The target is a transposase, with this sequence: MIRIDQIWLAVEPMDMRAGTETALARVVKVFGAVQPHHAYLFANRRANRLKVLVHDGMGVWLAARRLHQGGFTWPRSDGADQKLSAEQLQALVIGLPWHRIGPAGVIDLL

The starting minibinder has this sequence: PSRALVHALSFIRLPADFAIAQGFKDVSISVKGVGSDDDDDDDEETASVILTIDGEPMDFEFIYYRLSN

Modelled complex:
């Protein structure tokens, strides 16, 4: 079972052709360190490609998803990097509006 | 079992369960393939998984990179 203790979203776009080592270097640059069991989220400029990077203490795994239509909901690049809840991460990775999660953990879809 | 596949299935279950909680009814996970990019320098494992929610397939690619130190 994957353990994710904290979830961090980077507002600066990342080139999705970057390899794992480049992604790790970006985490260090933006967040200061790669913490075990923390997840780090990056998107490209178009916000139609997502990478989730997790250090598990022994290695690094990377989950990647591409949208064929639309884009992931991503904060503006002039904003602050931010922490996400577990529900926000799950909504984000399936392309739902993760910032609209209501009190019961249910997204208000129209 | 490859480490990438183990991580992929462990990870993808979370958004699948979230989708069920949102009221989506037809949620399934399938493995499209597994691989290894063993080109002498790094030991990278890959897995390709599809999460389908109410008939909409979502392709996820997972890469596991083992650290040497």
């Amino acid at each position: 079972m994957i353990r994710i203790d904290q979830i961090w979203l980077a507002v600066e776009p990342m080139d999705m052709r970057a390899g794992t080592e480049t992604a790790l270097a970006r985490v260090v640059k933006v967040f200061g360190a790669v913490q075990p069991h923390h997840a780090y989220l990056f998107a490209n400029r178009r916000a139609n490609r997502l990478k989730v990077l997790v250090h598990d203490g022994m290695g690094v795994w990377l989950a990647a998803r591409r949208l064929h239509q639309g884009g992931f909901t991503w904060p503006r690049s002039d904003g602050a990097d931010q922490k996400l809840s577990a529900e926000q991460l799950q909504a984000l990775v399936i392309g739902l509006p993760w910032h609209r999660i209501g009190p019961a953990g249910v997204i208000d879809l129209l | 079992p490859s480490r990438a596949l183990v991580h992929a299935l462990s990870f993808i279950r979370l958004p699948a369960d979230f989708a069920i909680a949102q009221g989506f009814k037809d949620v399934s996970i399938s493995v499209k393939g597994v691989g290894s990019d063993d080109d002498d320098d790094d030991d990278e494992e890959t897995a390709s998984v599809i999460l389908t929610i109410d008939g909409e397939p979502m392709d996820f690619e997972f890469i596991y990179y083992r650290l040497s130190n």

Every complex described here is a computed model, and every binding outcome is a prediction drawn from those models rather than a measurement.

The first candidate carries D42N, and its predicted affinity is about the same as that of the starting design. Binder Asp42, on strand 2, has no stable contact with the target, and Asn42 only grazes target Glu21. The starting design remains the parent, the design on which further mutations are made.

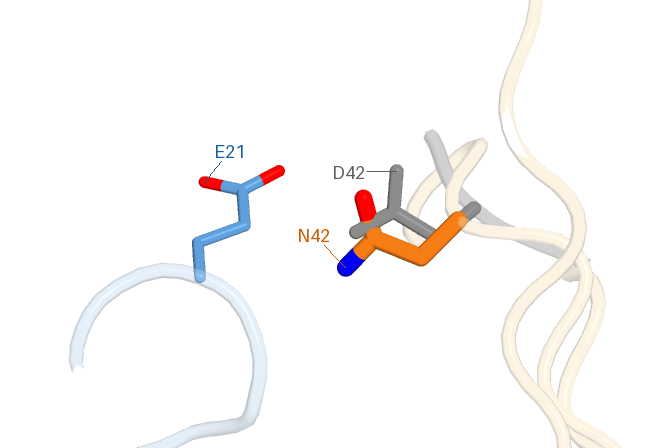
D42N is shown near target Glu21, with the old side chain in gray, the new one in orange and the target residue in blue. Here and below, any dashes link polar atoms that lie close in one sampled model; the discussion ignores those that don't recur across predictions.

H7Y/S10E/I12L/A21R, all in helix 1, comes out ahead in the prediction. Binder His7 lies against target Ile2 and Trp61. Tyr7 keeps both contacts and also reaches target Asp56, forming a hydrogen bond. Glu10, like the serine before it, rests on target Met1 and Ile2 and bonds to the Ile2 backbone, while binder positions 12 and 21 make no lasting contact. Tyrosine's pairing of an aromatic ring with a hydroxyl plausibly suits this partly nonpolar, partly acidic patch, but its effect is not isolated. All four mutations are carried forward.

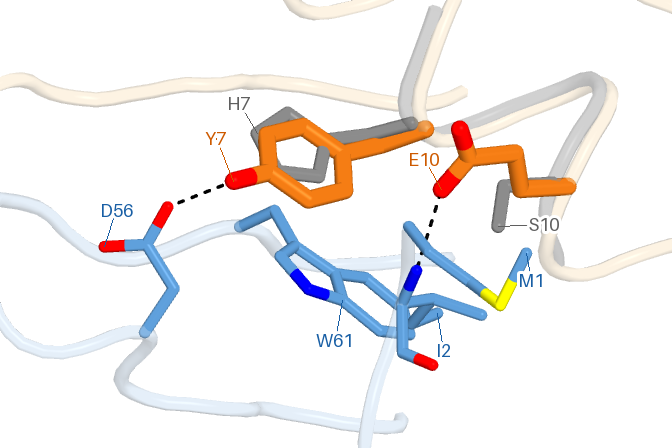
H7Y and S10E are shown with target Met1, Ile2, Asp56 and Trp61.

With F11W/F18D/E61M/I63M, predicted affinity is lower. In helix 1, binder Phe18 lies across target Glu87, Gln90, Ala91 and Ile107, and the small, charged Asp18 gives up all of this. Trp11 loses target Ile4 but adds Val52, Ala63 and Leu89. On strand 3, both methionines preserve the backbone hydrogen bonds, and Met63 also leans on target Leu62. Losing the Phe18 ring may outweigh the added packing, though the mutations cannot be judged separately. The parent is kept.

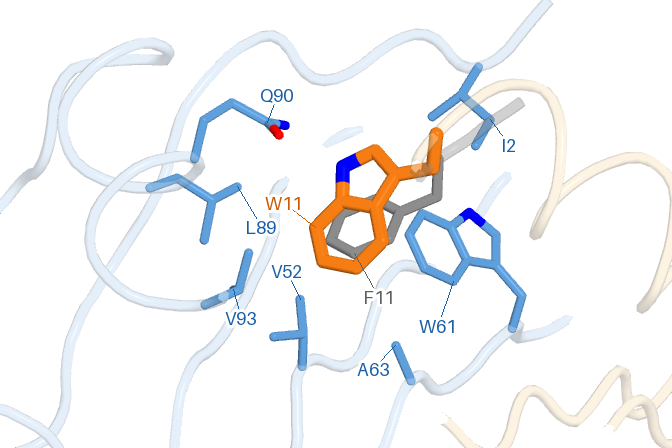
F11W is shown among target Ile2, Val52, Trp61, Ala63, Leu89, Gln90 and Val93.

The strand 3 pair D59Q/Y65N comes out level with the parent in the prediction and is not adopted. Binder Tyr65 touches target Thr20 and hydrogen-bonds to Glu21. Asn65 bonds to Thr20 instead and retains the backbone pairing with target Val60. Binder position 59 only skims the target in either form. The aromatic ring at position 65 therefore seems dispensable.

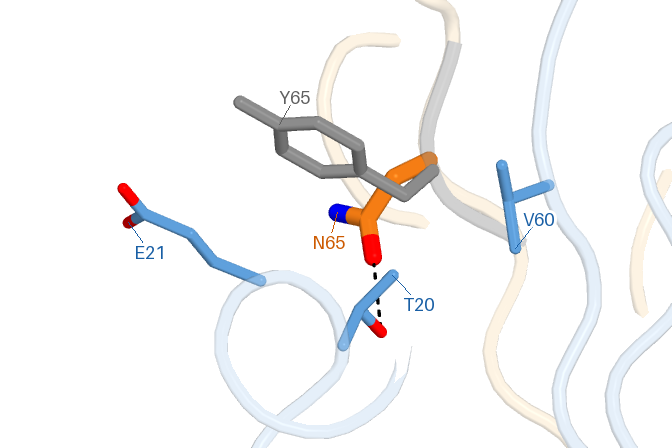
Y65N is shown with target Thr20, Glu21 and Val60.

Predicted affinity is higher for I63K/Y65L, on the same strand, and this candidate becomes the parent. The backbone bonds from these positions to target Leu62 and Val60 persist, as strand pairing often does when side chains change. Binder Leu65 still sits against target Thr20 but lacks the tyrosine's bond to Glu21, and binder Glu44 gains a hydrogen bond to Thr20. These small shifts do not clearly explain the gain or assign it to either mutation.

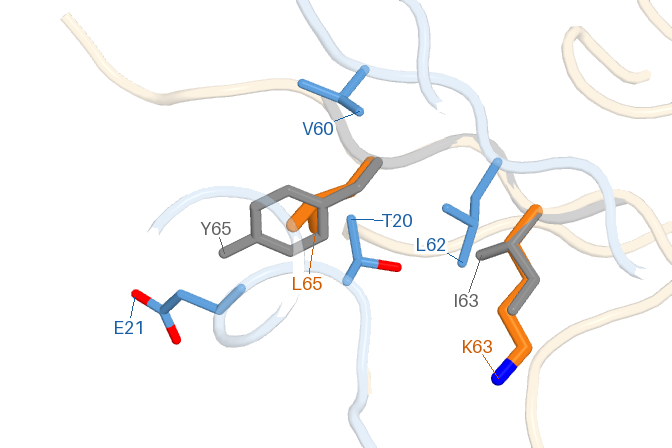
Y65L and I63K are shown with target Thr20, Glu21, Val60 and Leu62.

The single mutation P15V, in helix 1, comes out ahead in the prediction and is kept. Binder Pro15 touches target Gln90, whereas Val15 meets the nonpolar Val93. Nearby, binder Phe11 trades target Ile4 for Leu89 and binder Phe18 gains target Ile94, while binder Leu14 and Phe60 lose touch with target Gln90 and Val93, respectively. Proline cannot donate a helical backbone hydrogen bond, so replacing it with another nonpolar residue may let the helix settle better against the target.

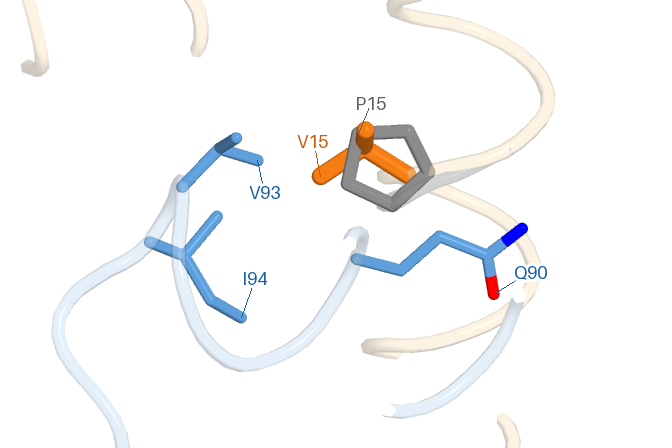
P15V is shown beside target Gln90, Val93 and Ile94.

D42N/D59E leaves predicted affinity essentially unchanged. In this parent, binder Asp42 lies close to the similarly charged target Glu21, and Asn42 removes that charge without forming a stable contact. Glu59, like Asp59, merely brushes target Ala64 and Arg65. Binder Phe60 regains target Val93 to no evident benefit, and the parent stays.

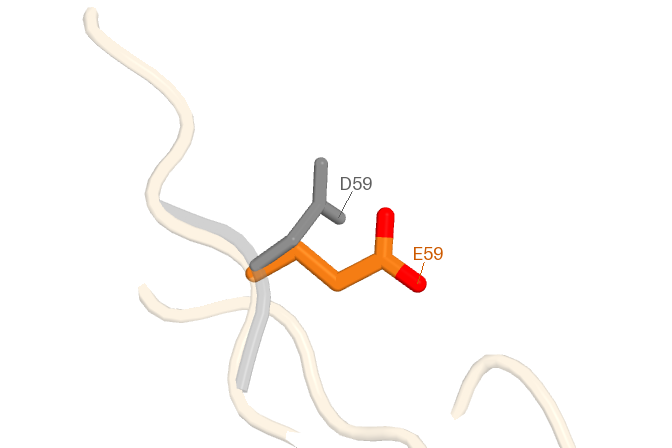
D59E is shown with no target residue close enough to be drawn.

D42N alone, now on the Val15 parent, also ties in the prediction. The like-charge pairing with target Glu21 again disappears and nothing replaces it. Relieving that repulsion appears insufficient in itself, and Asp42 is retained.

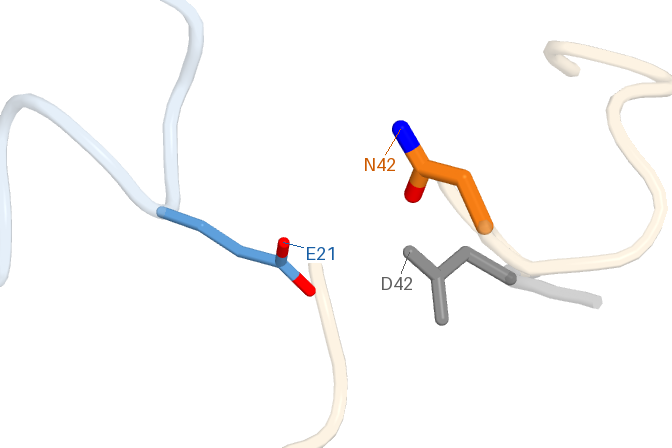
D42N is shown next to target Glu21.

For D40E/D59E, predicted affinity is about equal to the parent's. Each mutation lengthens an acidic side chain while preserving its charge. Binder position 40, in a loop, holds no stable contact either way, and position 59 stays at the fringe of target Ala64 and Arg65. Binder Phe60 again picks up target Val93, but neither mutation is kept.

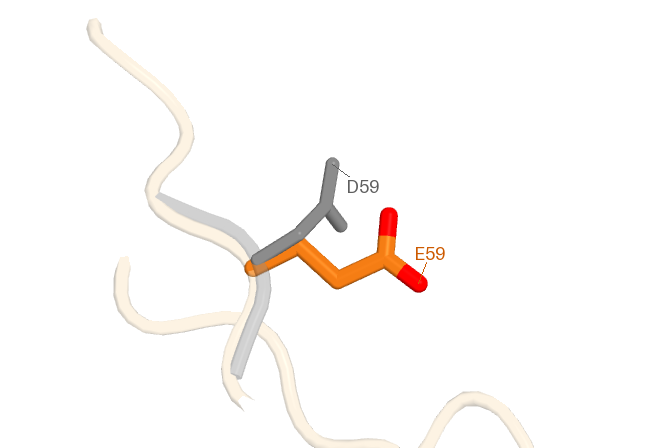
D59E is shown in close-up, without any target residue in drawing range.

By itself, D59E makes no appreciable difference to predicted affinity and is set aside. The glancing contact with target Ala64 and Arg65 remains, and binder Phe60 touches target Val93 once more. An extra contact in a model need not mean a better prediction.

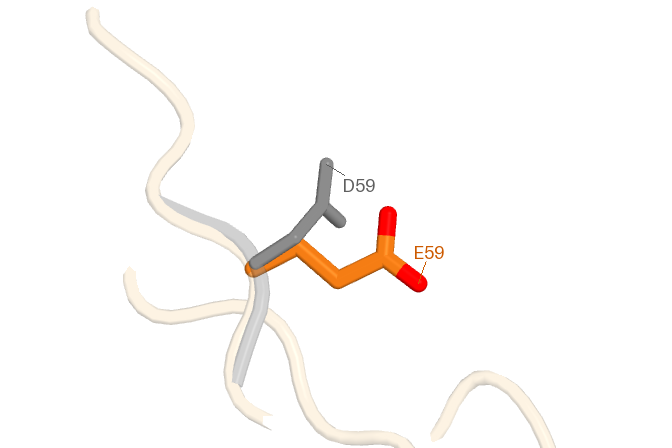
D59E is shown alone, as no target residue lies near enough to draw.

D40E/N69Q comes out even with the parent in the prediction. Both are conservative changes in binder loops, the second at the C-terminus, and neither position engages the target consistently before or after. The parent is unchanged.

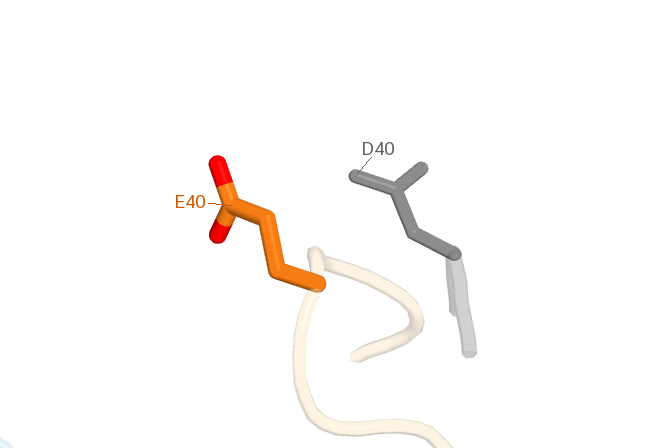
D40E is shown with the old binder laid onto the new pose and no target residue near enough to draw.

E10F/D59W/K63Y/Y64V falls far behind in the prediction and is dropped. Binder Tyr64, on strand 3, nestles against target Asp56, Gly59, Val60 and Trp61, hydrogen-bonding to Asp56 and the Gly59 backbone. The short Val64 keeps only Trp61. Binder Phe10 loses target Met1 and the bond to the Ile2 backbone, binder Trp59 remains peripheral, and binder Tyr63 adds packing against target Leu62. Elsewhere, binder Phe11 loses target Ile2 and binder Glu44 its bond to target Thr20. Removal of Tyr64 is a likely cause, although the other mutations may share the blame.

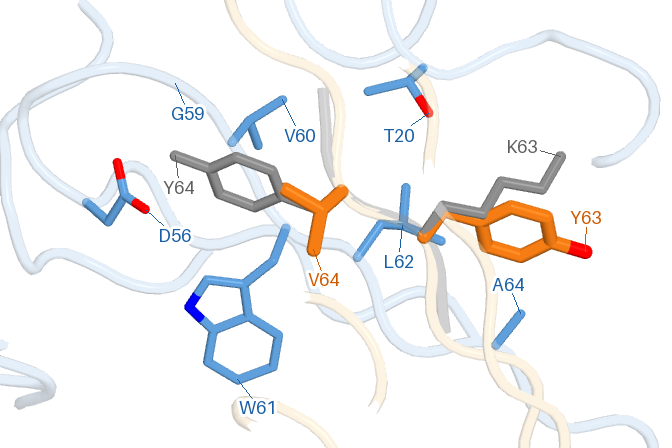
Y64V and K63Y are shown with target Thr20, Asp56, Gly59, Val60, Trp61, Leu62 and Ala64.

The strand 2 candidate D42N/E44V has higher predicted affinity and becomes the parent. Binder Asn42 now hydrogen-bonds to target Glu21, while Val44 gives up the glutamate's bond to target Thr20 and has no stable contact of its own. Binder Asp39 comes to rest on target Gly19 and bonds to the Thr20 backbone, and binder Phe24 gains target Leu96. Since D42N alone is neutral on the same parent, the gain seems to need E44V, whether by itself or together with Asn42. Reducing the negative charge of this very acidic stretch may help it approach the region around target Glu21.

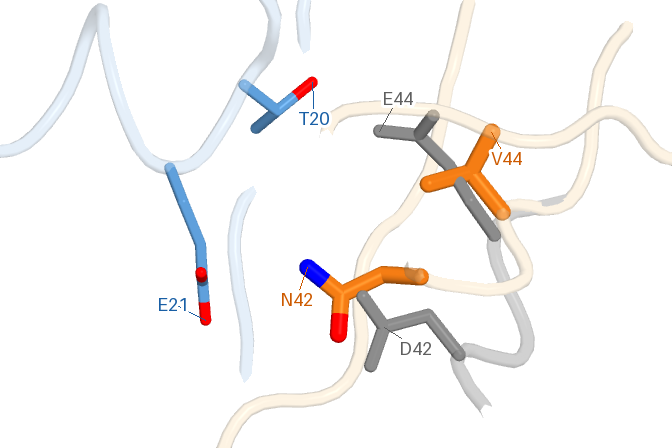
D42N and E44V are shown with target Thr20 and Glu21.

Predicted affinity is lower with P1D/Y7H/E10S/K63I, which restores three starting residues and alters the uninvolved N-terminus. Binder His7 still bonds to target Asp56 and touches Trp61 but no longer reaches Ile2. Binder Ser10 loses target Met1 and the Ile2 backbone bond, while Ile63 keeps its strand pairing. The recently gained contacts of binder Phe24 and Asp39 also vanish. The result supports the earlier mutations as a group without singling one out, and the parent stands.

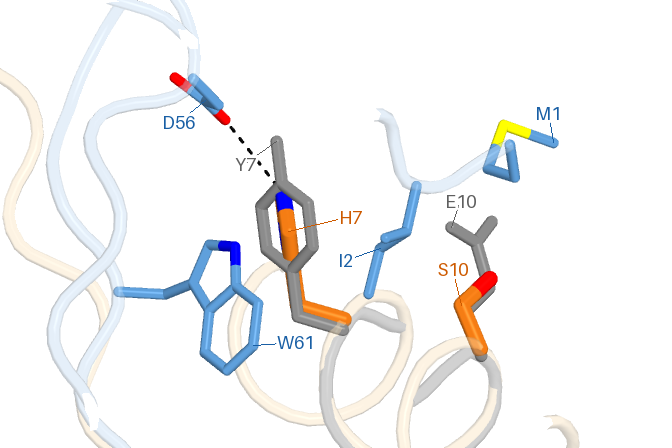
Y7H and E10S are shown with target Met1, Ile2, Asp56 and Trp61.

V15M/E61M is on a par with the parent in the prediction and is not carried forward. The longer binder Met15 spans target Gln90, Val93 and Ile94, and Met61 maintains the backbone bond to target Ala64. Binder Arg3 gains a salt bridge to target Asp56, binder Arg21 a hydrogen bond to target Gln90 and binder Phe60 a contact with target Val93, while binder Phe11 loses target Leu89. The richer contacts bring no clear advantage, which fits the idea that position 15 mainly needs a nonpolar residue other than proline.

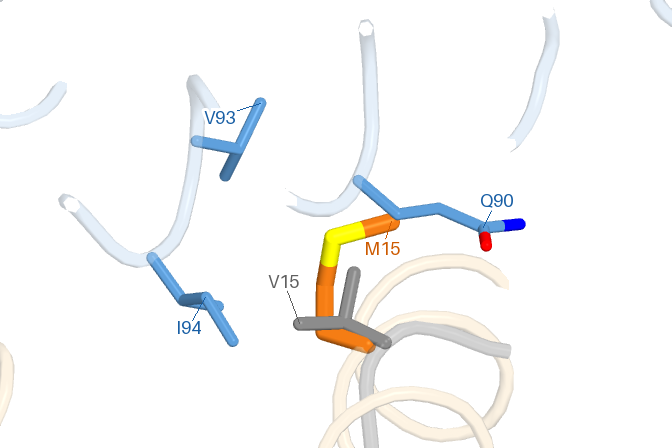
V15M is shown against target Gln90, Val93 and Ile94.

M58W, on strand 3, comes out behind in the prediction, so Met58 stays. The binder's methionine lies against target Arg65 and Ile94. Tryptophan keeps both and adds target Leu67, but binder Phe24 loses target Leu96. The rigid, bulky ring may fit less easily than a flexible chain and disturb the neighboring packing.

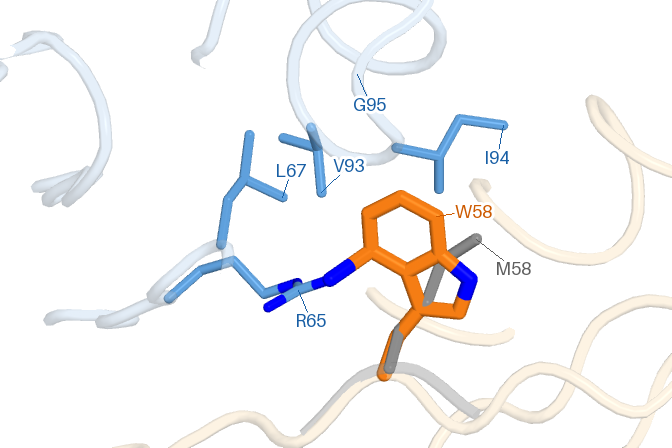
M58W is shown with target Arg65, Leu67, Val93, Ile94 and Gly95.

The best design overall is the D42N/E44V candidate, which carries H7Y/S10E/I12L/P15V/A21R/D42N/E44V/I63K/Y65L relative to the start. Its predicted affinity is far higher than that of the starting design, and its interface is modeled with confidence. Its sequence is: PSRALVYALEFLRLVADFAIRQGFKDVSISVKGVGSDDDDDNDVETASVILTIDGEPMDFEFKYLRLSN

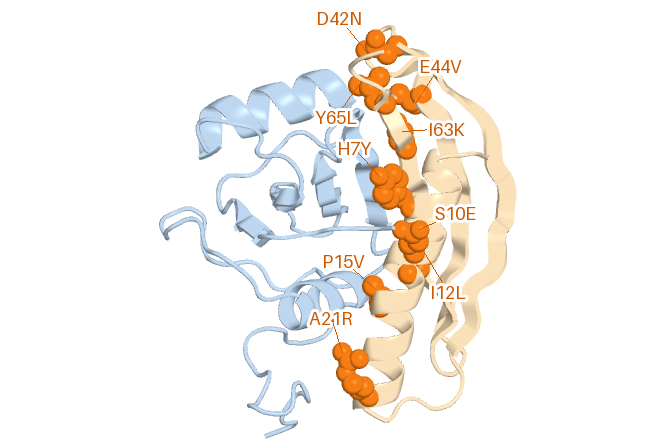
The whole final complex is shown with the target in pale blue, the binder in pale orange and the side chains that differ from the start as orange spheres.

Against this target, the predictions favor a binder that pairs a strand with the target's backbone and lays a helix over the adjoining nonpolar surface. Binder positions 61, 63, 65 and 67 bond through their backbones to target Ala64, Leu62, Val60 and Met58, respectively, and that pairing survives the side-chain changes tried. Along the same strand, the favored design has a tyrosine at 64 that both packs and hydrogen-bonds, phenylalanines at 60 and 62, and a flexible methionine at 58. Lys63 and Leu65 are favored as a pair.

On the helix, the predictions favor Tyr7 and Glu10, tested only alongside other changes, around the target's N-terminus, Asp56 and Trp61. Binder Phe11, Phe18 and a valine or methionine at 15 cover the target helix bearing Val93 and Ile94. Near target Glu21, neutral residues at both binder positions 42 and 44 are preferred, while binder Asp39 and Asp40 hydrogen-bond to the target's Thr20 to Thr22 stretch in the final model.

The predictions disfavor proline at 15, tryptophan at 58, and combinations that strip the aromatic ring from 18 or 64. Conservative swaps at binder positions 40, 59 and 69 offer no predicted gain.